Nanobody substitutions against Pseudooctadecabacter gluconokinase

The starting design is a 118-residue nanobody (VHH) modeled against gluconokinase from Pseudooctadecabacter. All structures and binding changes described here are computed, and none has been checked by experiment. Numbering runs sequentially along each chain and follows no antibody scheme.

Target: MKIVVMGVAGCGKTTLGVAAAQELEAVFIDADDLHPQDNIDHMSAGKPLTDEMRWPWLDACGEALRSHDRIVLGCSALRRSYRDHLRNYVPDFRLVYPRVTEETIRDRFKRRTGHFMPERLISSQFRTLEPPTIDENPILMPASLPVQRAARLVASIVLAK

Starting design: QVQLVESGGGLVQAGGSLRLSCAASGSRFVINAMGWYRQAPGKQRDFLAVIVFDGDTNYADSVKGRFTISRDNAKNTAYLQMNSLKVEDTAVYYCAALRSFSSDLIYWGQGTQVTVSS

The binder's CDR3 lies along the target's glycine-rich loop at Gly10 to Thr14 and reaches its acidic Asp30, Asp32 and Asp33. CDR1 rests against target His35, Ile40, Met43 and Ser44, while CDR2 meets the stretch from Met43 to Pro48 and also Arg120. Framework and CDR side chains together surround target Phe116. Each candidate is made from the incumbent, the best design so far, and compared with it.

1. The modeled complex suggests that F29L+I31M tightens binding. In CDR1, Phe29 lies against target His35 and Met43, whereas Leu29 touches Asp32, His35 and Ile40. A branched side chain may fit this surface better than a flat ring. Position 31 has no stable target contact before or after, but this pair cannot separate the two effects. The candidate becomes the incumbent.

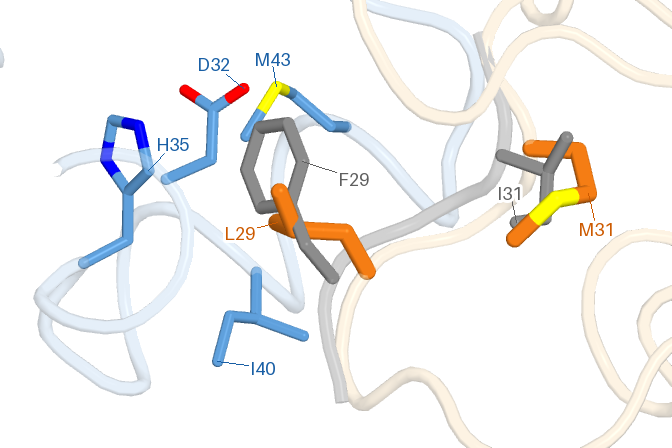
F29L+I31M beside target Asp32, His35, Ile40 and Met43, with old side chains gray, new ones orange and target residues blue. Dashes in these pictures mark polar contacts in a single prediction; the description keeps to bonds found in a majority of the models.

2. When L29N+V30S is introduced, predicted binding weakens. Asn29 hydrogen-bonds to the backbone of target Asp32, and Ser30 to target Ser44, but the packing that Leu29 and Val30 provide around target Ile40 and Met43 disappears. The new bonds probably fail to repay the loss of nonpolar contact, and the incumbent stays.

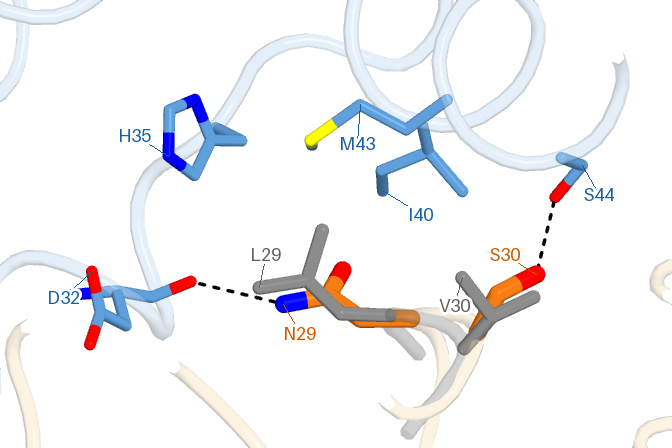
L29N+V30S with target Asp32, His35, Ile40, Met43 and Ser44.

3. Per the model, A33L probably boosts affinity. Ala33 in CDR1 reaches only target Phe116, while Leu33 extends to Met117 and Pro118 as well. Binder Phe47 also gains contact with Phe116, although Val52, Leu98 and Ile106 each give up some packing. The larger side chain appears to cover this hydrophobic patch more fully, and it is carried forward.

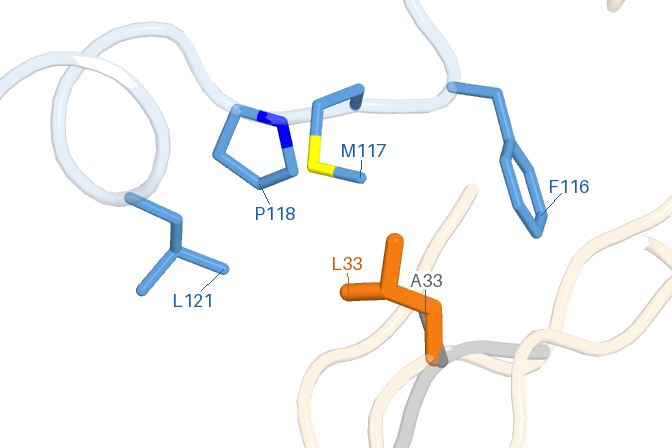
A33L with target Phe116, Met117, Pro118 and Leu121.

4. L98F+D104E, both in CDR3, is classed as affinity-neutral in the prediction. Phe98 settles against target Phe116 and Met117, which Leu98 only grazes. Glu104, like Asp104, hydrogen-bonds to the backbone of the target's glycine-rich loop. The substitutions may each matter little or may offset one another, and neither is kept.

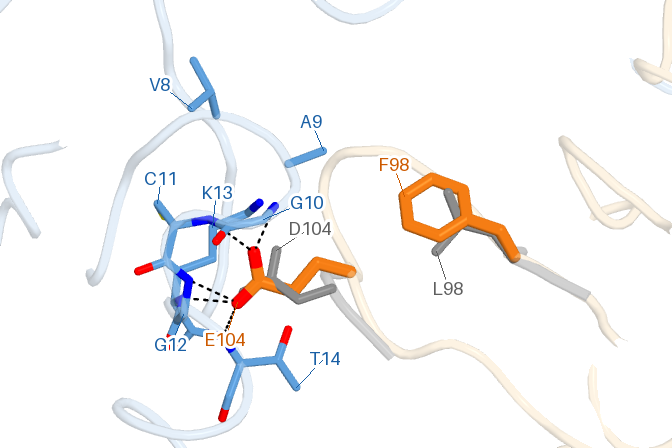
L98F+D104E with the target stretch from Val8 to Thr14.

5. It would seem that D104F leaves predicted affinity far lower. Asp104 hydrogen-bonds to the backbone of target Gly12, Lys13 and Thr14, in a type of loop whose amide groups commonly cradle a phosphate. A carboxylate can plausibly stand in for that anion. Phe104 cannot, and it merely leans on target Gly10 and Phe109. Asp104 stays.

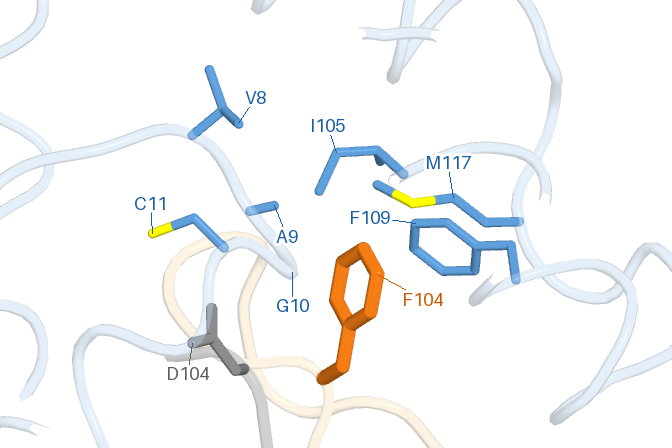
D104F with target Val8 to Cys11, Phe109 and Met117.

6. The modeled complex suggests that D104Y loosens binding. Tyr104 likewise rests against target Gly10 and Phe109, and its hydroxyl restores none of the aspartate's hydrogen bonds to the loop. The contacts do not explain why the penalty is smaller than with phenylalanine. The incumbent is unchanged.

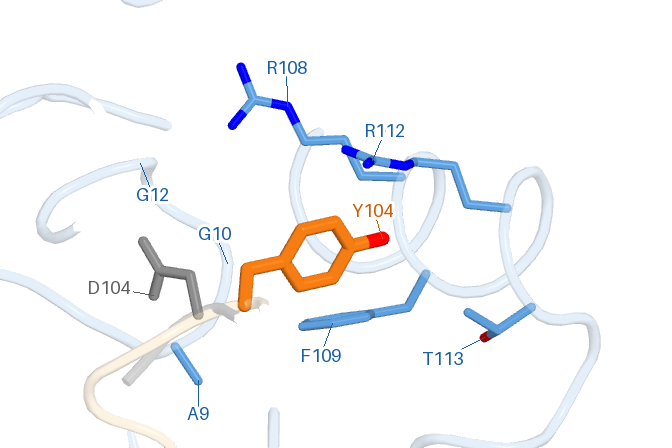
D104Y with target Ala9, Gly10, Gly12, Arg108, Phe109, Arg112 and Thr113.

7. With G35V introduced, computed binding is weakened. Gly35, at the end of CDR1, sits just within reach of target Phe116, and Val35 makes no lasting target contact. Nearby, binder Leu33, Tyr37 and Phe47 lose their contacts with target Met117, Phe116 and His115, respectively. Added bulk probably disturbs the surface that receives this loop, so glycine is retained.

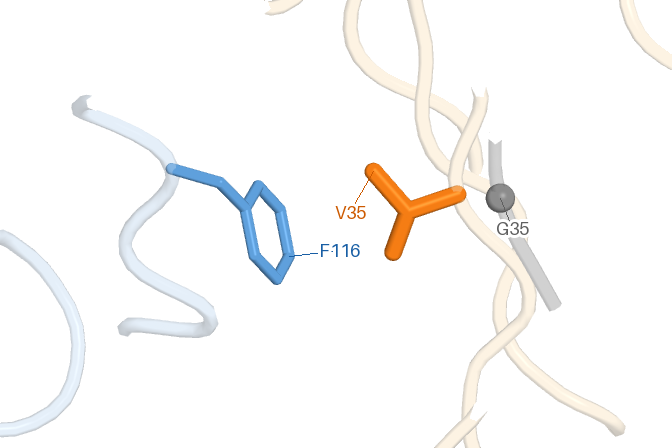
G35V with target Phe116.

8. Per the model, R28L+D104Q probably lowers affinity sharply. Leu28 in CDR1 loses the arginine's hydrogen bond to the backbone of target His35 and only brushes Ile40. Gln104 bonds to target Gly12 and Thr15 but no longer to Lys13 or Thr14, as might be expected of a neutral amide at an anion site. Either substitution could contribute, and both are dropped.

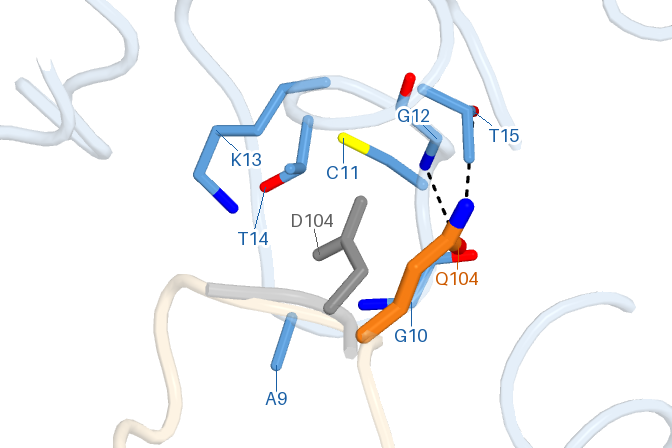
D104Q with the target stretch from Ala9 to Thr15.

9. R99L is predicted to be affinity-reducing. Arg99 in CDR3 forms salt bridges with target Asp30 and Asp33, whereas Leu99 makes only glancing contact with Asp32. A hydrocarbon side chain offers this acidic cluster no countercharge, which probably explains the loss. Arg99 remains in the incumbent.

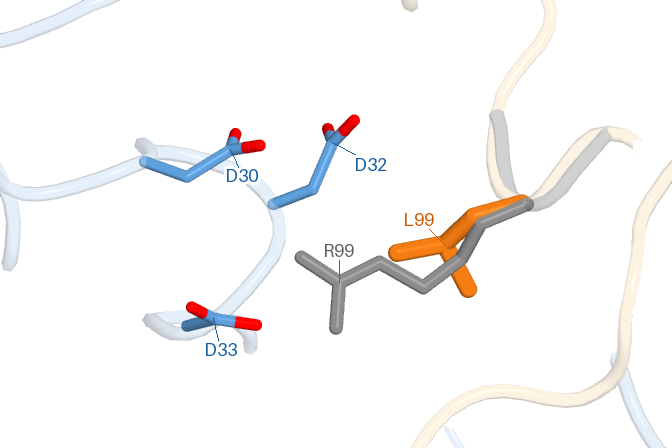
R99L with target Asp30, Asp32 and Asp33.

10. L98M appears to leave modeled affinity higher. Leu98 is only loosely in touch with target Phe116 and Met117, while Met98 reaches target Phe109. Its flexible, unbranched side chain may fit against that ring more easily. Further along CDR3, Ser102 switches its hydrogen bond from target Asp32 to Ser76, and Leu105 gains contact with target Thr14. This is the new incumbent.

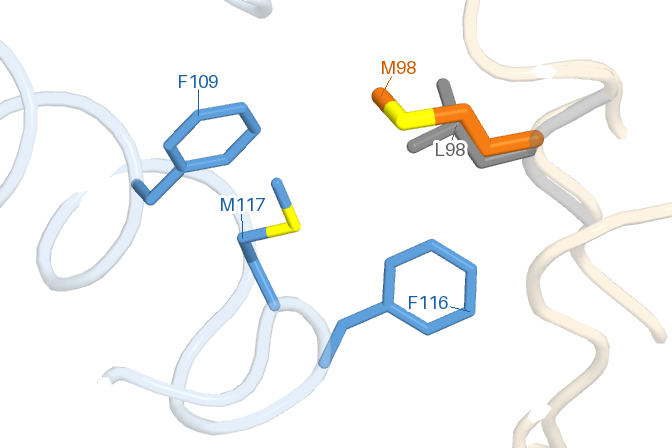
L98M with target Phe109, Phe116 and Met117.

11. The modeled complex suggests that D104I greatly loosens binding. Ile104 touches target Gly10, Arg108 and Phe109 but makes none of the aspartate's hydrogen bonds to Cys11 through Thr14. Binder Arg99 also loses a salt bridge with target Asp32. Aliphatic bulk seems no more able than an aromatic ring to replace the carboxylate, and the candidate is set aside.

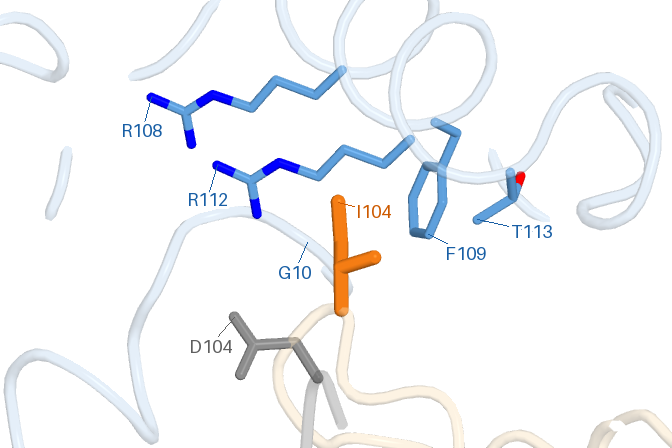
D104I with target Gly10, Arg108, Phe109, Arg112 and Thr113, with the old binder laid onto the new pose.

12. When S103P is introduced, predicted binding is weaker. Ser103 in CDR3 hydrogen-bonds to target Asp30 and, through its backbone, to Asp32. Pro103 instead contacts target Ala9 and forms a backbone bond with Gly10, while binder Arg99 loses its bridge to Asp32. Proline has neither a hydroxyl nor an amide hydrogen to offer the acidic cluster, a likely reason for the result. Ser103 stays.

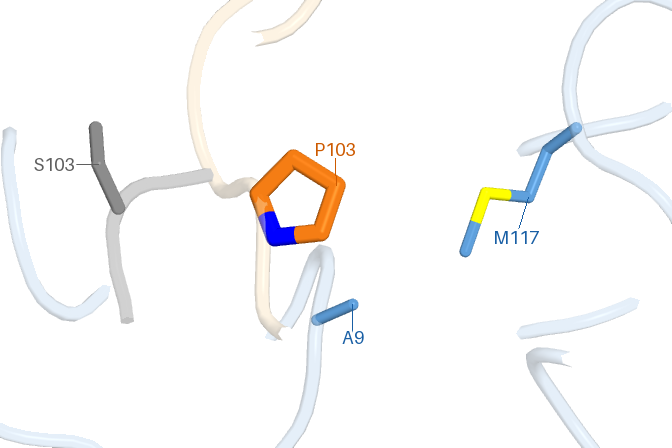
S103P with target Ala9 and Met117, with the old binder superposed on the new pose.

13. Per the model, A96I probably lowers affinity by a large margin. Ala96, at the base of CDR3, lies against target Phe116. Ile96 touches target Thr113 instead, and binder Ile106 also loses Phe116. The branched side chain seems to take up room that the target's ring needs, so the incumbent keeps alanine.

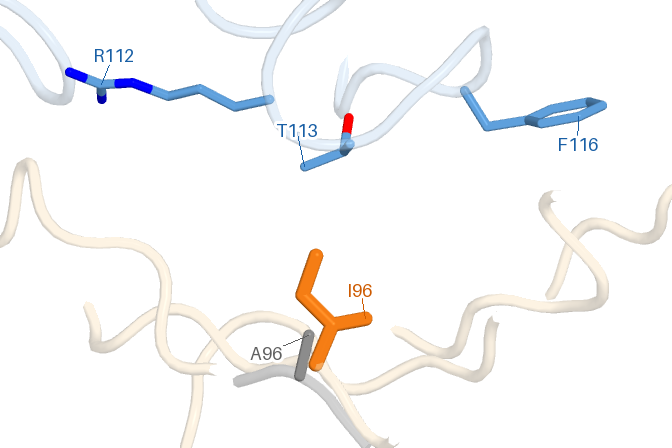
A96I with target Arg112, Thr113 and Phe116.

14. L29F, a return to the starting residue, is classed by the model as affinity-reducing. Phe29 keeps the leucine's contacts with target His35, Ile40 and Met43 but not with Asp32. Binder Arg28 loses its bond to target His35, and Arg99 its bridge to Asp32. This single substitution supports a preference for leucine, which is retained, though it does not establish whether Met31 helps.

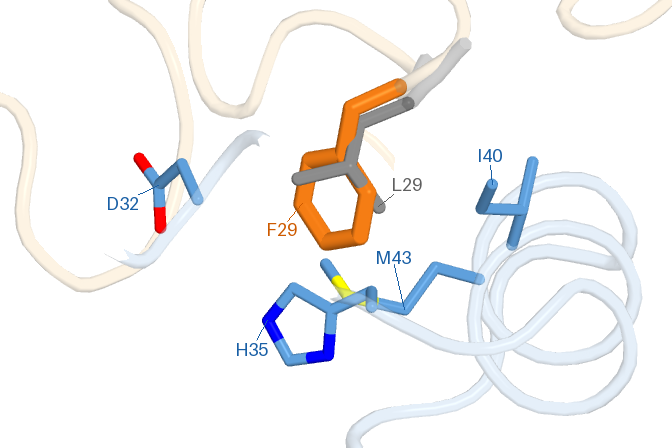
L29F with target Asp32, His35, Ile40 and Met43.

15. It would seem that V52L+S102T leaves computed affinity higher. Leu52 in CDR2, like the valine, only skims target Pro118 and Arg120, and now also grazes Leu121. Thr102 keeps the backbone bond to target Lys13 and trades the serine's bond to Ser76 for packing against Ser76 and Gln125. Binder Phe101 gains a backbone bond to Gln125, while Asp54 loses its salt bridge to target Arg120. A snugger CDR3 is a plausible explanation, but neither substitution is tested alone. Both enter the incumbent.

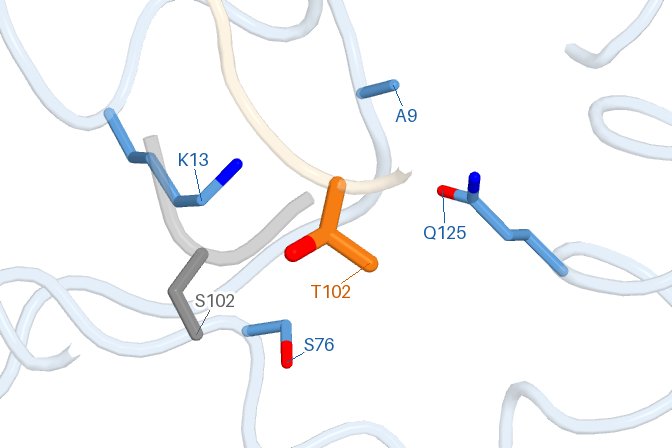
S102T with target Ala9, Lys13, Ser76 and Gln125, with the old binder laid onto the new pose.

16. The modeled complex suggests that T102D loosens binding. Asp102 keeps the threonine's backbone bond to target Lys13 and adds hydrogen bonds to Ser76 and Gln125, but it places a negative charge close to target Asp32. Repulsion, along with the backbone bonds lost by binder Phe101 and Ser103, probably outweighs the gains. Thr102 is kept.

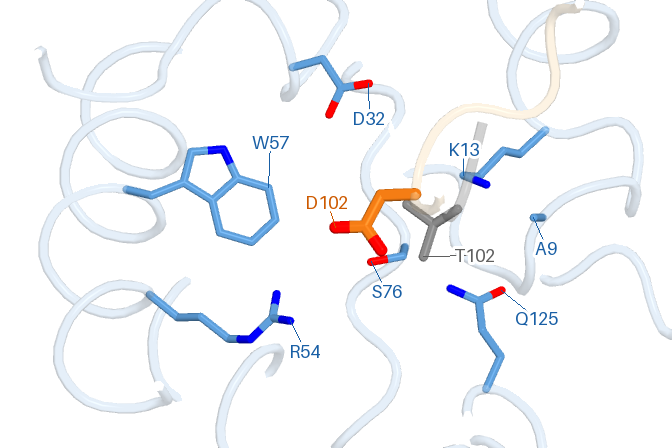
T102D with target Lys13, Asp32, Ser76, Gln125 and surrounding residues.

17. When L52G+D104E is introduced, predicted binding is much weakened. Gly52 gives up the leucine's light contact with target Pro118, Arg120 and Leu121. Asp104 bonds to the target backbone from Gly10 to Thr14 and forms a salt bridge with Lys13, but of these Glu104 retains only the bond to Gly12. Glutamate engages the loop well in candidate 4, so its fit may depend on context, and Gly52 may share responsibility. Neither is adopted.

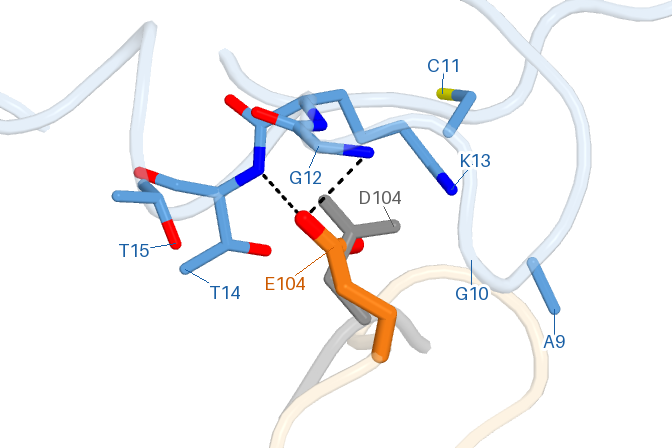
D104E with the target stretch from Ala9 to Thr15.

18. Per the model, G35Q+D104S probably lowers affinity sharply. Gln35 adds a hydrogen bond to the backbone of target Phe116 that glycine lacks, but binder Leu33 loses Phe116 and Tyr37 loses target Thr113. Ser104, short and uncharged, touches only target Gly10 and forfeits the aspartate's hydrogen bonds and salt bridge. Both changes resemble earlier losses at these positions, though their shares cannot be separated. The incumbent stands.

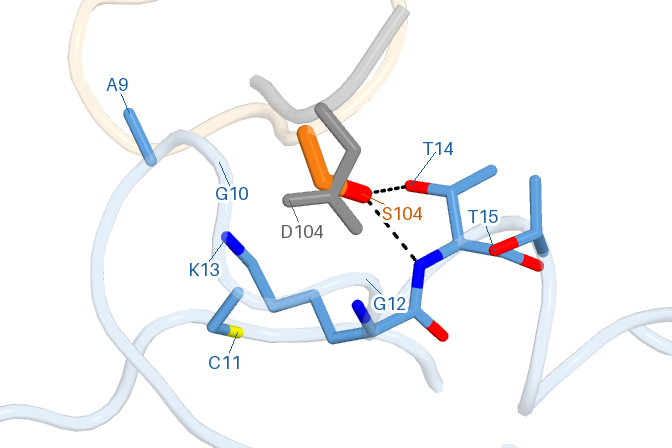
D104S with target residues Ala9 through Thr15.

The best design overall is candidate 15, which carries F29L+I31M+A33L+V52L+L98M+S102T. It is predicted to bind far better than the starting design, and its interface is modeled with confidence.

Final design: QVQLVESGGGLVQAGGSLRLSCAASGSRLVMNLMGWYRQAPGKQRDFLAVILFDGDTNYADSVKGRFTISRDNAKNTAYLQMNSLKVEDTAVYYCAAMRSFTSDLIYWGQGTQVTVSS

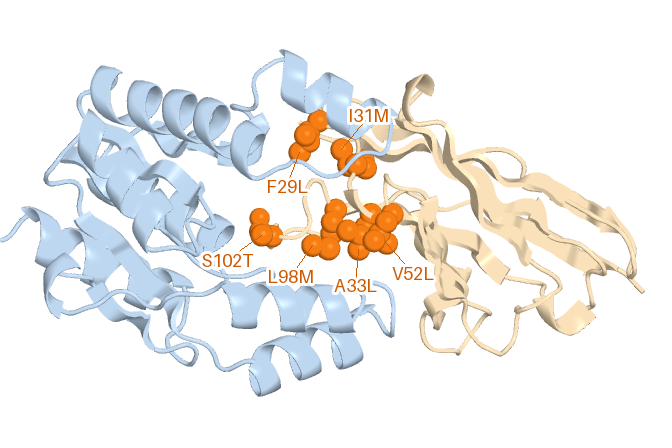
The whole final complex, with the target pale blue, the binder pale orange and side chains that differ from the start as orange spheres.

The predictions favor, most consistently, an aspartate at binder position 104, where it accepts hydrogen bonds from the target's Gly10 to Thr14 backbone and pairs with Lys13. Every candidate with an uncharged residue there fares worse, and glutamate at best breaks even in a paired substitution. At the target's Asp30, Asp32 and Asp33, the predictions favor a positive charge from binder Arg99 and hydrogen-bond donors such as Ser103. A small neutral residue such as threonine suits position 102, while an acid there or proline at 103 is best avoided.

Around target Phe109, Phe116 and Met117, the modeled preference is for hydrophobic side chains of the right size: leucine at binder position 33 and methionine at 98, alongside Tyr37, Phe47 and Val50. Binder Gly35 and Ala96 are best left small, apparently to make room for Phe116. Near target His35, Met43 and Ser44, the predictions favor nonpolar packing from binder Leu29 and Val30 over a polar pair, and leucine over phenylalanine at 29. Across these sites, a new hydrogen bond or a larger side chain is not expected to help if it costs an existing charge pairing or a well-fitted nonpolar contact.